Mutating a minibinder against a DUF1795 domain-containing protein

The target is a DUF1795 domain-containing protein from Bacteroidota, and the sequence shown may be just one domain of it.

Target sequence: MKHLLIAGLLCSILISWKFDPVELEKKEILEGKVEILLPKHFGIMPEEMLLLKYPSENRPTLVYSDENGTVNIAFNLTASRASQQQLESYKKVFISTFKSSFPTAEWEGNGIKEINGRKVGYLEVVTQAIDTKIYNLLFFTDLDGRLLICTFNCTVENRVEWNEPGKRIFNSLTIK

Starting binder, 64 residues: DFEKKLKKKAKKAIKDFKKQKKKNEKKVKDAKEAGSEDYEILRILLSSGMSYPLNLKLLNEYPV

The two are predicted to dock like this:
């Protein structure tokens, strides 16, 4: 009798855990120029955490994250000029730069993809960090003649939960 | 041409990134040796942020 009740409870817990997807909601950011899905329970990264994570004055324009900074999406509308024609060149230089900076990185993909009526460059790379590995999905396109660069990243332990949501976030990028 | 400009800027960004990487590694090592309560958060935050500062330096500090 007691063993059947315990097994029933464990089964219920496992089923609930397995079917608890990440909730995403549509957001307009960057003065309404960008529409993208973002995790419903993410907040804007607090300044204290932002300064710790990005110690230089060149920080992302906007960062959304979980409470502990283990899953992040960052947006940077840069000073660099960009056009649809230049995305391949940016991609090539980003890949070369990452290979030079992270020689042990594990590459999973790159390309130029049509997303919501616009070409978007992307790369996927797992970088070796201090006692952990980080999955990075970097994606970029032009916004009003400037390069917009977006980064979804998480610790590899979070990929079971976040790999599919990260792809959904990427595929939801819309430039208005 | 445009790609040559990017590659030239990328070389400077890589040098700056390597300096920051060493600083971050030292900061995490010191926290671990001190038994700091912040070790795990520092390790994760500094590690996950390292890939993004490289792109920021290339794009904001050395724009094309």
């Amino acid at each position: 009798m007691k063993h059947l009740l315990i097994a029933g409870l464990l089964c219920s817990i496992l089923i609930s855990w397995k079917f608890d997807p990440v909730e995403l909601e549509k957001k307009e950011i960057l003065e309404g120029k960008v529409e993208i899905l973002l995790p419903k329970h993410f907040g804007i990264m607090p300044e204290e955490m932002l300064l710790l994570k990005y110690p230089s004055e060149n920080r992302p324009t906007l960062v959304y994250s979980d409470e502990n900074g283990t899953v992040n999406i960052a947006f940077n509308l840069t000073a660099s000029r960009a056009s649809q024609q230049q995305l391949e060149s940016y991609k090539k230089v980003f890949i070369s730069t990452f290979k030079s900076s992270f020689p042990t990185a594990e590459w999973e993909g790159n390309g130029i993809k049509e997303i919501n009526g616009r070409k978007v460059g992307y790369l996927e790379v797992v970088t070796q960090a201090i006692d952990t590995k980080i999955y990075n999905l970097l994606f970029f396109t032009d916004l009003d003649g400037r390069l917009l660069i977006c980064t979804f990243n998480c610790t590899v332990e979070n990929r079971v939960e976040w790999n599919e949501p990260g792809k959904r976030i990427f595929n939801s990028l819309t430039i208005k | 041409d445009f790609e040559k400009k990017l590659k030239k800027k990328a070389k400077k960004a890589i040098k700056d990134f390597k300096k920051q990487k060493k600083k971050n590694e030292k900061k995490v090592k010191d926290a671990k040796e001190a038994g700091s309560e912040d070790y795990e958060i520092l390790r994760i935050l500094l590690s996950s942020g390292m890939s993004y500062p490289l792109n920021l330096k290339l794009l904001n500090e050395y724009p094309v």

The target's site is a stretch of strands, including Ile134, Asn136 and Ile149, bordered by helices carrying Lys53, Tyr90 and Phe94 and by loops such as Ala129 to Thr132. The binder meets it with two helices and a short tail. However plausible, all structures and binding effects here are computed, not measured. Every mutation is made in the binder, and each mutant is compared with the reference, the best design so far.

1. Q: Predict the consequence of P53Q for target engagement.
A: Probably stronger engagement. Pro53, in the binder's second helix, has no steady contact. Gln53 hydrogen-bonds to the backbone of target Lys53 and rests against target Tyr54. Removing a proline may also steady the helix. The mutant becomes the reference.

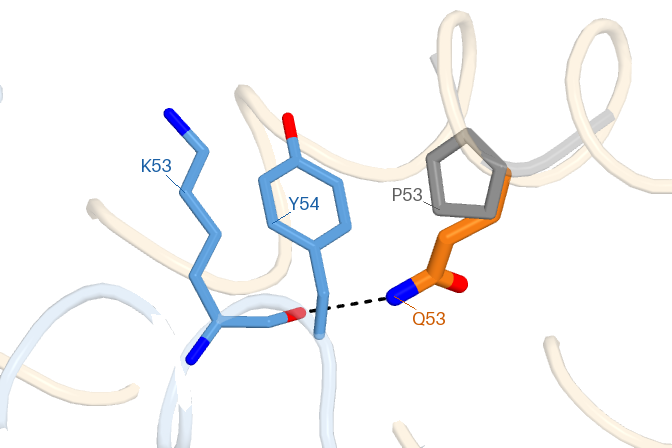
P53Q beside target Lys53 and Tyr54, with the old side chain gray, the new one orange and target residues blue. In every panel, a dashed line is a polar contact in that particular model; some don't hold up in repeat predictions, and the text doesn't count them.

2. Q: I only have budget for mutants that improve binding. Does N55S qualify?
A: It doesn't; predicted binding falls sharply. Asn55, in the second helix, lies against target Ile149. With serine, no reliable bound arrangement emerges. The shorter side chain may leave this spot underfilled.

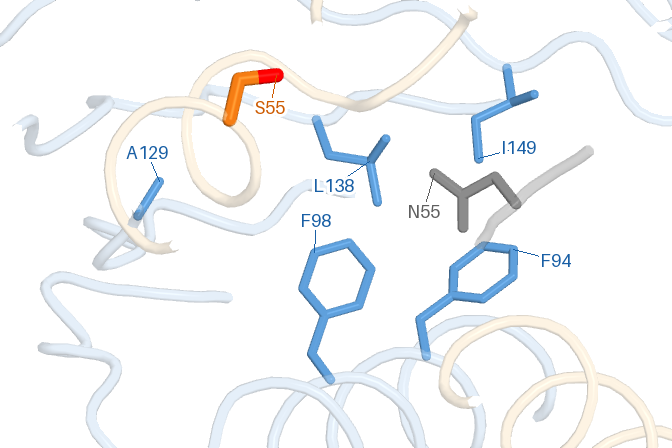
N55S overlaid on the reference pose, near target Phe94, Phe98 and Ile149.

3. Q: Is G49A predicted to improve on the reference?
A: Yes, an improvement. Gly49, in the second helix, only grazes target Lys53 and Tyr54, whereas alanine settles against both. Its methyl group probably fills a small gap, and alanine also favors helices. G49A joins P53Q in the reference.

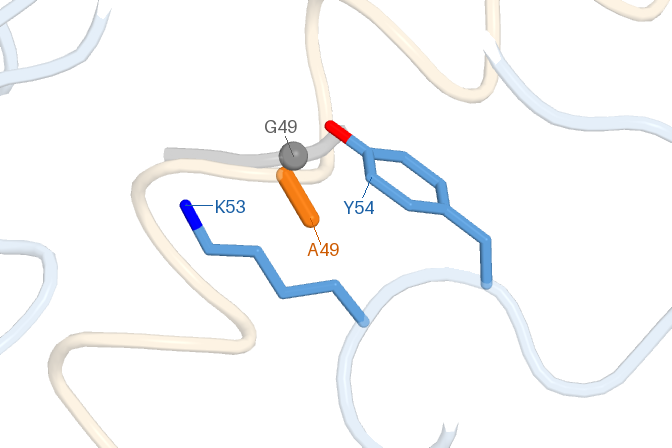
G49A beside target Lys53 and Tyr54.

4. Q: Explain how S47Y changes binding.
A: It greatly erodes predicted binding. Ser47, in the second helix, hydrogen-bonds to the backbone of target Ile130 and touches Ile134. Tyrosine exchanges these for contacts with target Ala129 and Thr132. Binder Arg43 loses its hold on Ile130 and the Asp131 backbone, though it gains a salt bridge to Asp131. The ring seems too bulky beside this loop.

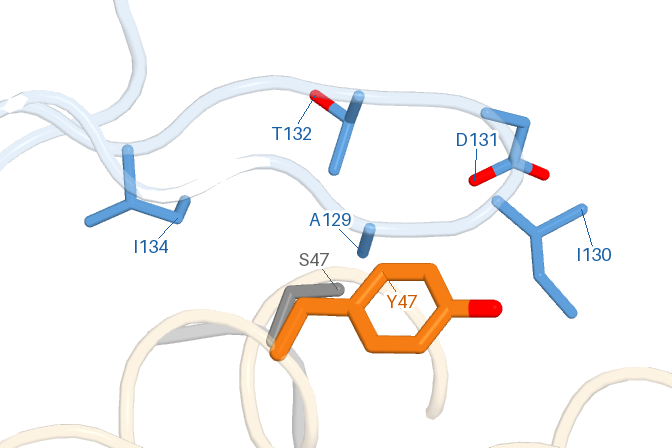
S47Y with target Ala129 to Thr132 and Ile134.

5. Q: Predict the consequence of L59V for target engagement.
A: Probably no change. Near the end of the second helix, valine keeps leucine's contacts with target Thr78, Phe94, Leu147 and Ile149, plus the backbone hydrogen bond to Ser80. Either hydrophobic side chain appears to suit this mostly nonpolar pocket. The reference keeps Leu59.

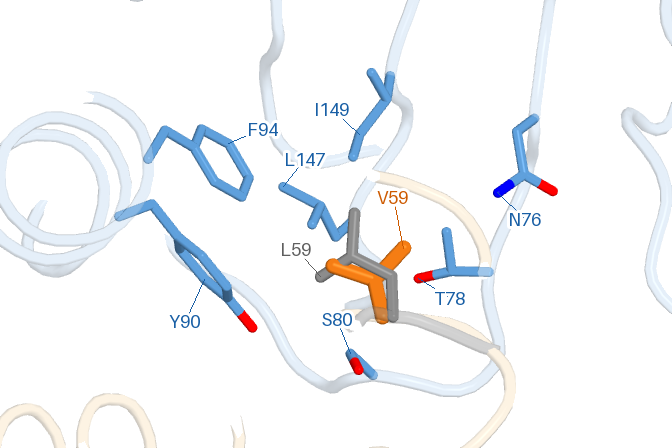
L59V among target Thr78, Ser80, Phe94, Leu147 and Ile149.

6. Q: On a budget reserved for improved binding, does S51I qualify?
A: It doesn't; predicted binding is flat. Ser51, midway along the second helix, touches target Phe98 and hydrogen-bonds to Asn136. Isoleucine gives up that bond but nestles among target Phe98, Phe102, Asn136 and Leu138. The extra nonpolar contact may just offset the losses. Ser51 stays.

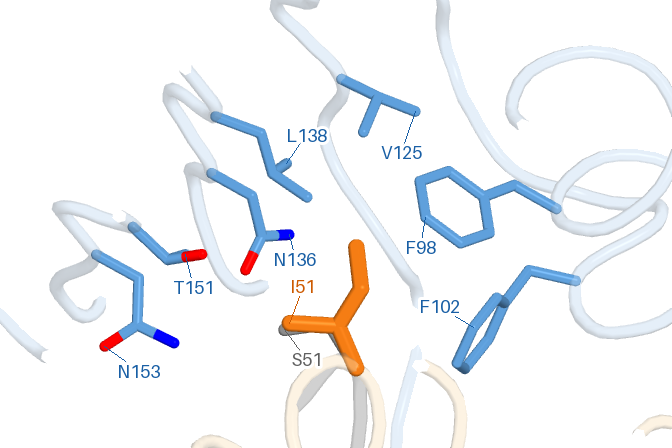
S51I among target Phe98, Phe102, Asn136 and Leu138.

7. Q: Would you expect L58N to improve on the reference?
A: No, it is predicted to be a large step backward. Leu58, late in the second helix, leans on target Phe94, and the asparagine mutant has no dependable modelled placement. A polar amide is probably a poor substitute for leucine against an aromatic ring.

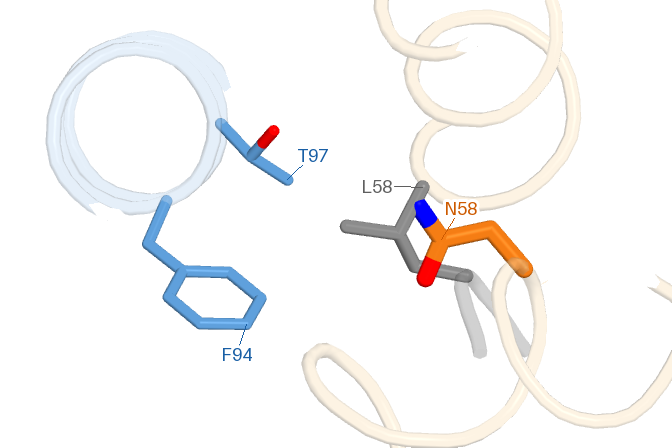
L58N near target Phe94 and Thr97.

8. Q: Briefly, how does R43Q change binding?
A: It severely erodes predicted binding. Arg43, early in the second helix, lies along target Ile130 and hydrogen-bonds to the Asp131 backbone. With glutamine, the binder's position becomes uncertain. Glutamine can hydrogen-bond too, so arginine's reach or its charge near the acidic Asp131 may be what matters.

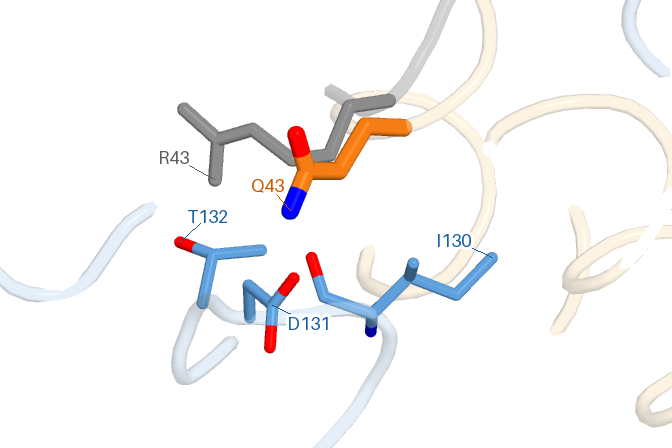
R43Q overlaid on the reference pose, near target Ile130, Asp131 and Thr132.

9. Q: Predict the consequence of R43V for target engagement.
A: Probably much weaker engagement. Again no convincing complex is modelled. Valine is nonpolar like target Ile130, but it is short and its side chain cannot hydrogen-bond to Asp131. Both replacements suggest that this loop needs arginine's long, charged arm.

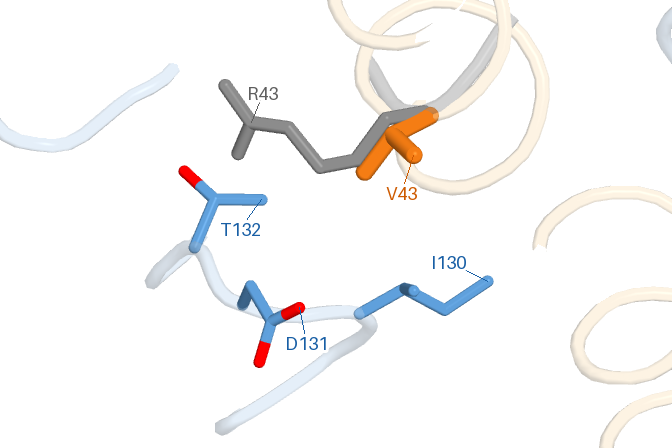
R43V overlaid on the reference pose, near target Ile130, Asp131 and Thr132.

10. Q: Only improved binding earns a place in my budget. Does N55M qualify?
A: It doesn't; computed binding is about level. In the current reference, Asn55 touches target Phe98. Methionine reaches target Phe94, Phe98, Leu138 and Ile149 without a net gain. Taken with N55S, this suggests that adequate size matters more here than polarity. Asn55 stays.

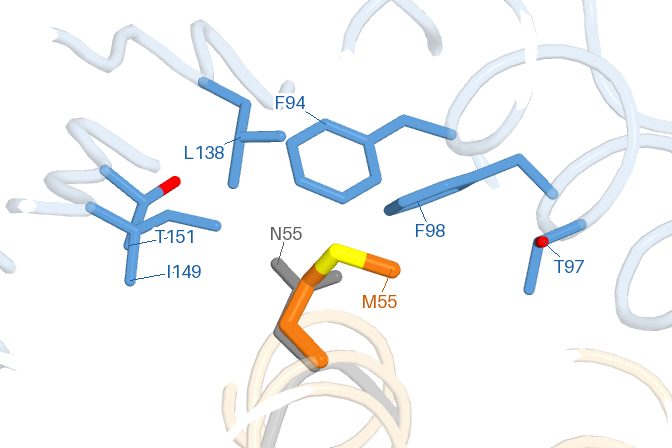
N55M among target Phe94, Phe98, Leu138 and Ile149.

11. Q: Is L6V predicted to be an improvement on the reference?
A: No, a large step backward. Leu6, in the binder's first helix, spans target Tyr90 and Val93, while valine reaches only Val93. The shorter side chain likely loosens this hydrophobic contact between helices, and valine is also a poorer helix former.

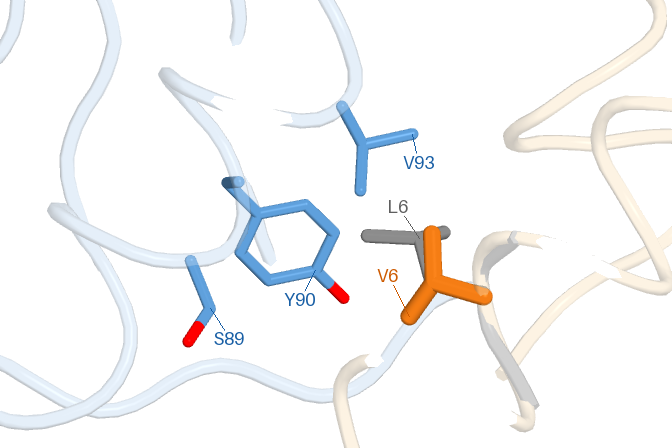
L6V near target Ser89, Tyr90 and Val93.

12. Q: How does L45K change binding?
A: It leaves predicted binding about as is. Leu45, in the second helix, touches target Met49 and Lys53. Lysine keeps both and adds target Leu52. Its hydrocarbon stem can presumably stand in for leucine while the charged tip stays in water. The reference keeps Leu45.

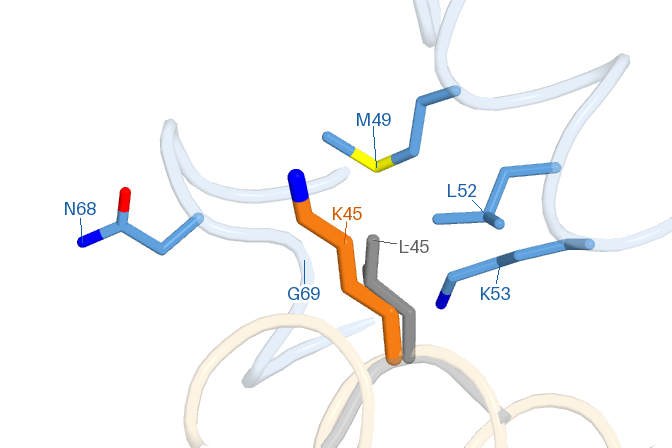
L45K beside target Met49, Leu52 and Lys53.

13. Q: Predict the consequence of S47Q for target engagement.
A: Probably much weaker engagement. Glutamine keeps serine's hydrogen bond to the target Ile130 backbone and adds bonds to Asp131 and Thr132, but leaves Ile134. As with S47Y, binder Arg43 trades its Ile130 and Asp131 backbone contacts for a salt bridge. A larger residue may disturb the loop's fit, even while forming more bonds.

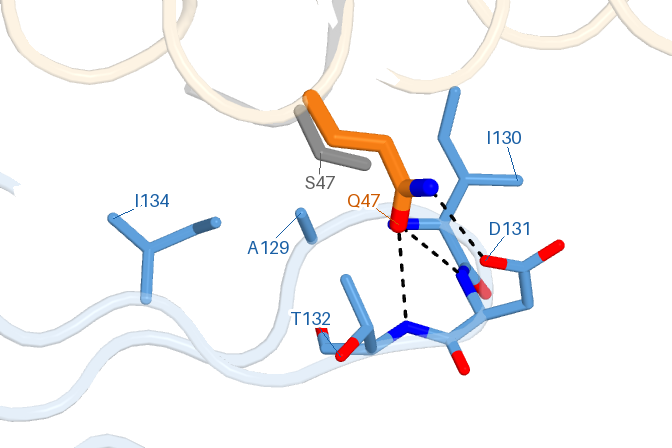
S47Q with target Ala129 to Thr132 and Ile134.

14. Q: I can only fund mutants that improve binding. Does S47I qualify?
A: It doesn't; predicted binding goes down, though less than with tyrosine or glutamine. Isoleucine touches target Ala129, Ile130, Thr132 and Ile134 but lacks serine's hydrogen bond, and binder Arg43 rearranges in the same way. All three replacements are larger than serine, which points to limited room.

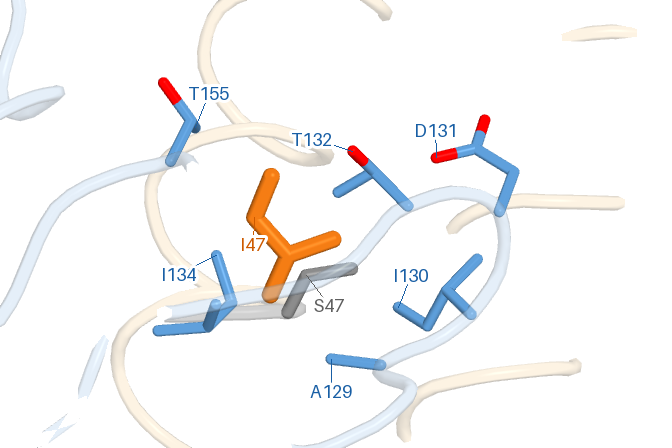
S47I with target Ala129 to Thr132 and Ile134.

15. Q: Should E3D be predicted to improve on the reference?
A: No, a step backward. Glu3, at the start of the first helix, both hydrogen-bonds to and rests against target Ser89. Aspartate keeps the bond and the charge but loses the snug contact, suggesting that length matters here.

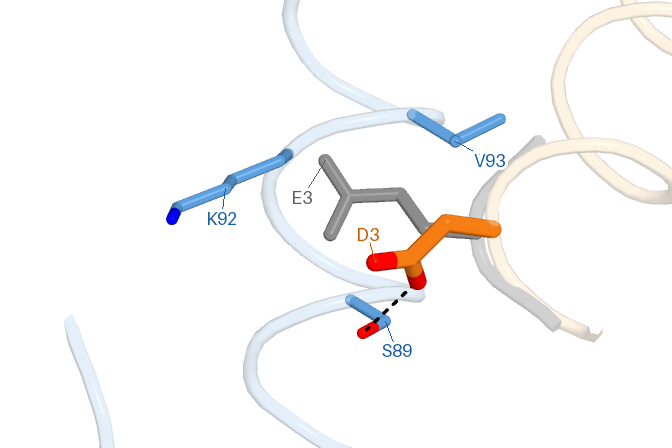
E3D near target Ser89, Lys92 and Val93.

16. Q: Explain briefly how Y52T changes binding.
A: It boosts predicted binding. Tyr52, in the second helix, touches target Tyr54, Pro60, Ala74, Asn76 and Thr151 and hydrogen-bonds to the backbone of Asn76 and Ile149. Threonine keeps only Tyr54 and Pro60, so its own contacts don't explain the gain. Perhaps the smaller residue lets the binder seat better: binder Leu59 gains target Tyr90 and a backbone-to-backbone bond with Ser80, and binder Lys7 reaches target Val93. Y52T is carried into the reference.

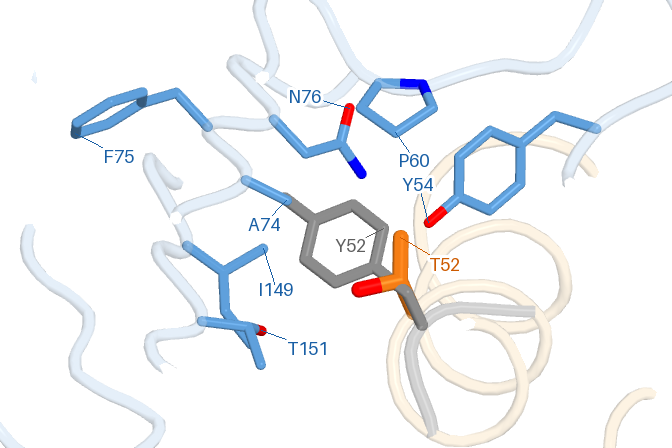
Y52T with target Tyr54, Pro60, Ala74, Asn76, Ile149 and Thr151.

17. Q: Predict the consequence of M50L for target engagement.
A: Probably much weaker engagement. Met50, in the second helix, touches target Phe102 and Ala129. Leucine touches target Ile130 instead, and the binder adopts a different pose. Methionine's flexible, unbranched chain may fit where branched leucine cannot.

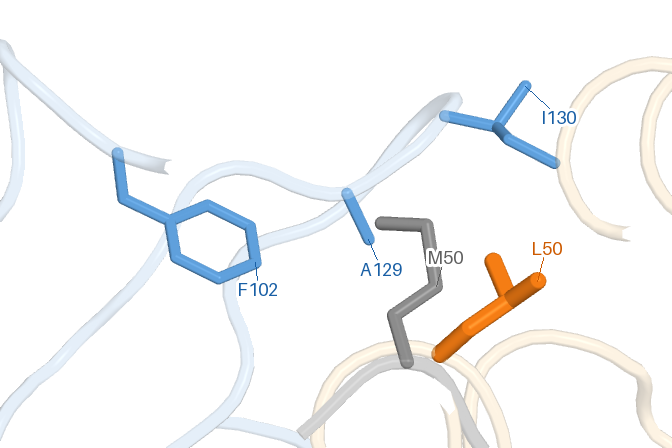
M50L near target Phe102, Ala129 and Ile130.

18. Q: My budget covers only improved binding. Does L59R qualify?
A: It doesn't; predicted binding drops steeply. Arginine hydrogen-bonds to target Asn58 and the backbone of target Arg59 and still touches Thr78. It abandons leucine's contacts with target Tyr90, Phe94, Leu147 and Ile149 and the bonds to Ser80. A pocket that accepts valine apparently cannot house a long, charged side chain.

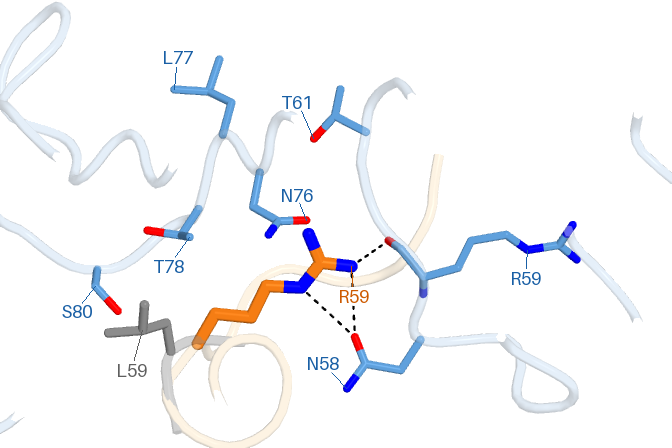
L59R near target Asn58, Arg59, Thr78 and Ser80.

The best design overall is G49A/Y52T/P53Q. It is predicted to bind far better than the starting binder, and its interface is modelled with confidence.

Final sequence: DFEKKLKKKAKKAIKDFKKQKKKNEKKVKDAKEAGSEDYEILRILLSSAMSTQLNLKLLNEYPV

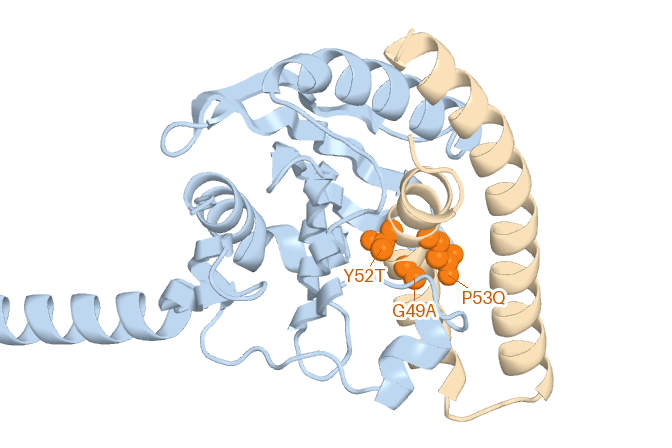
The whole final complex, with the target pale blue, the binder pale orange and the side chains that differ from the start as orange spheres.

The predictions favor a binder that covers the target's nonpolar surface with well-sized hydrophobic residues: Leu6 on target Tyr90 and Val93, Met50 on Phe102 and Ala129, Leu58 on Phe94, and leucine or valine at 59 in the pocket by Leu147 and Ile149. At the target's Ile130 loop, they favor a long, charged Arg43 paired with a small Ser47. Around target Lys53 and Tyr54, they favor alanine at binder position 49, threonine at 52 and a hydrogen-bonding glutamine at 53. Binder positions 45 and 51 each tolerate a change of polarity, and 55 accepts asparagine or methionine.

The predictions disfavor enlarging binder position 47, shortening 3, 6, 43 or 55, branching 50, and placing asparagine at 58 or arginine at 59. Throughout, they appear to reward a good fit more than added contacts.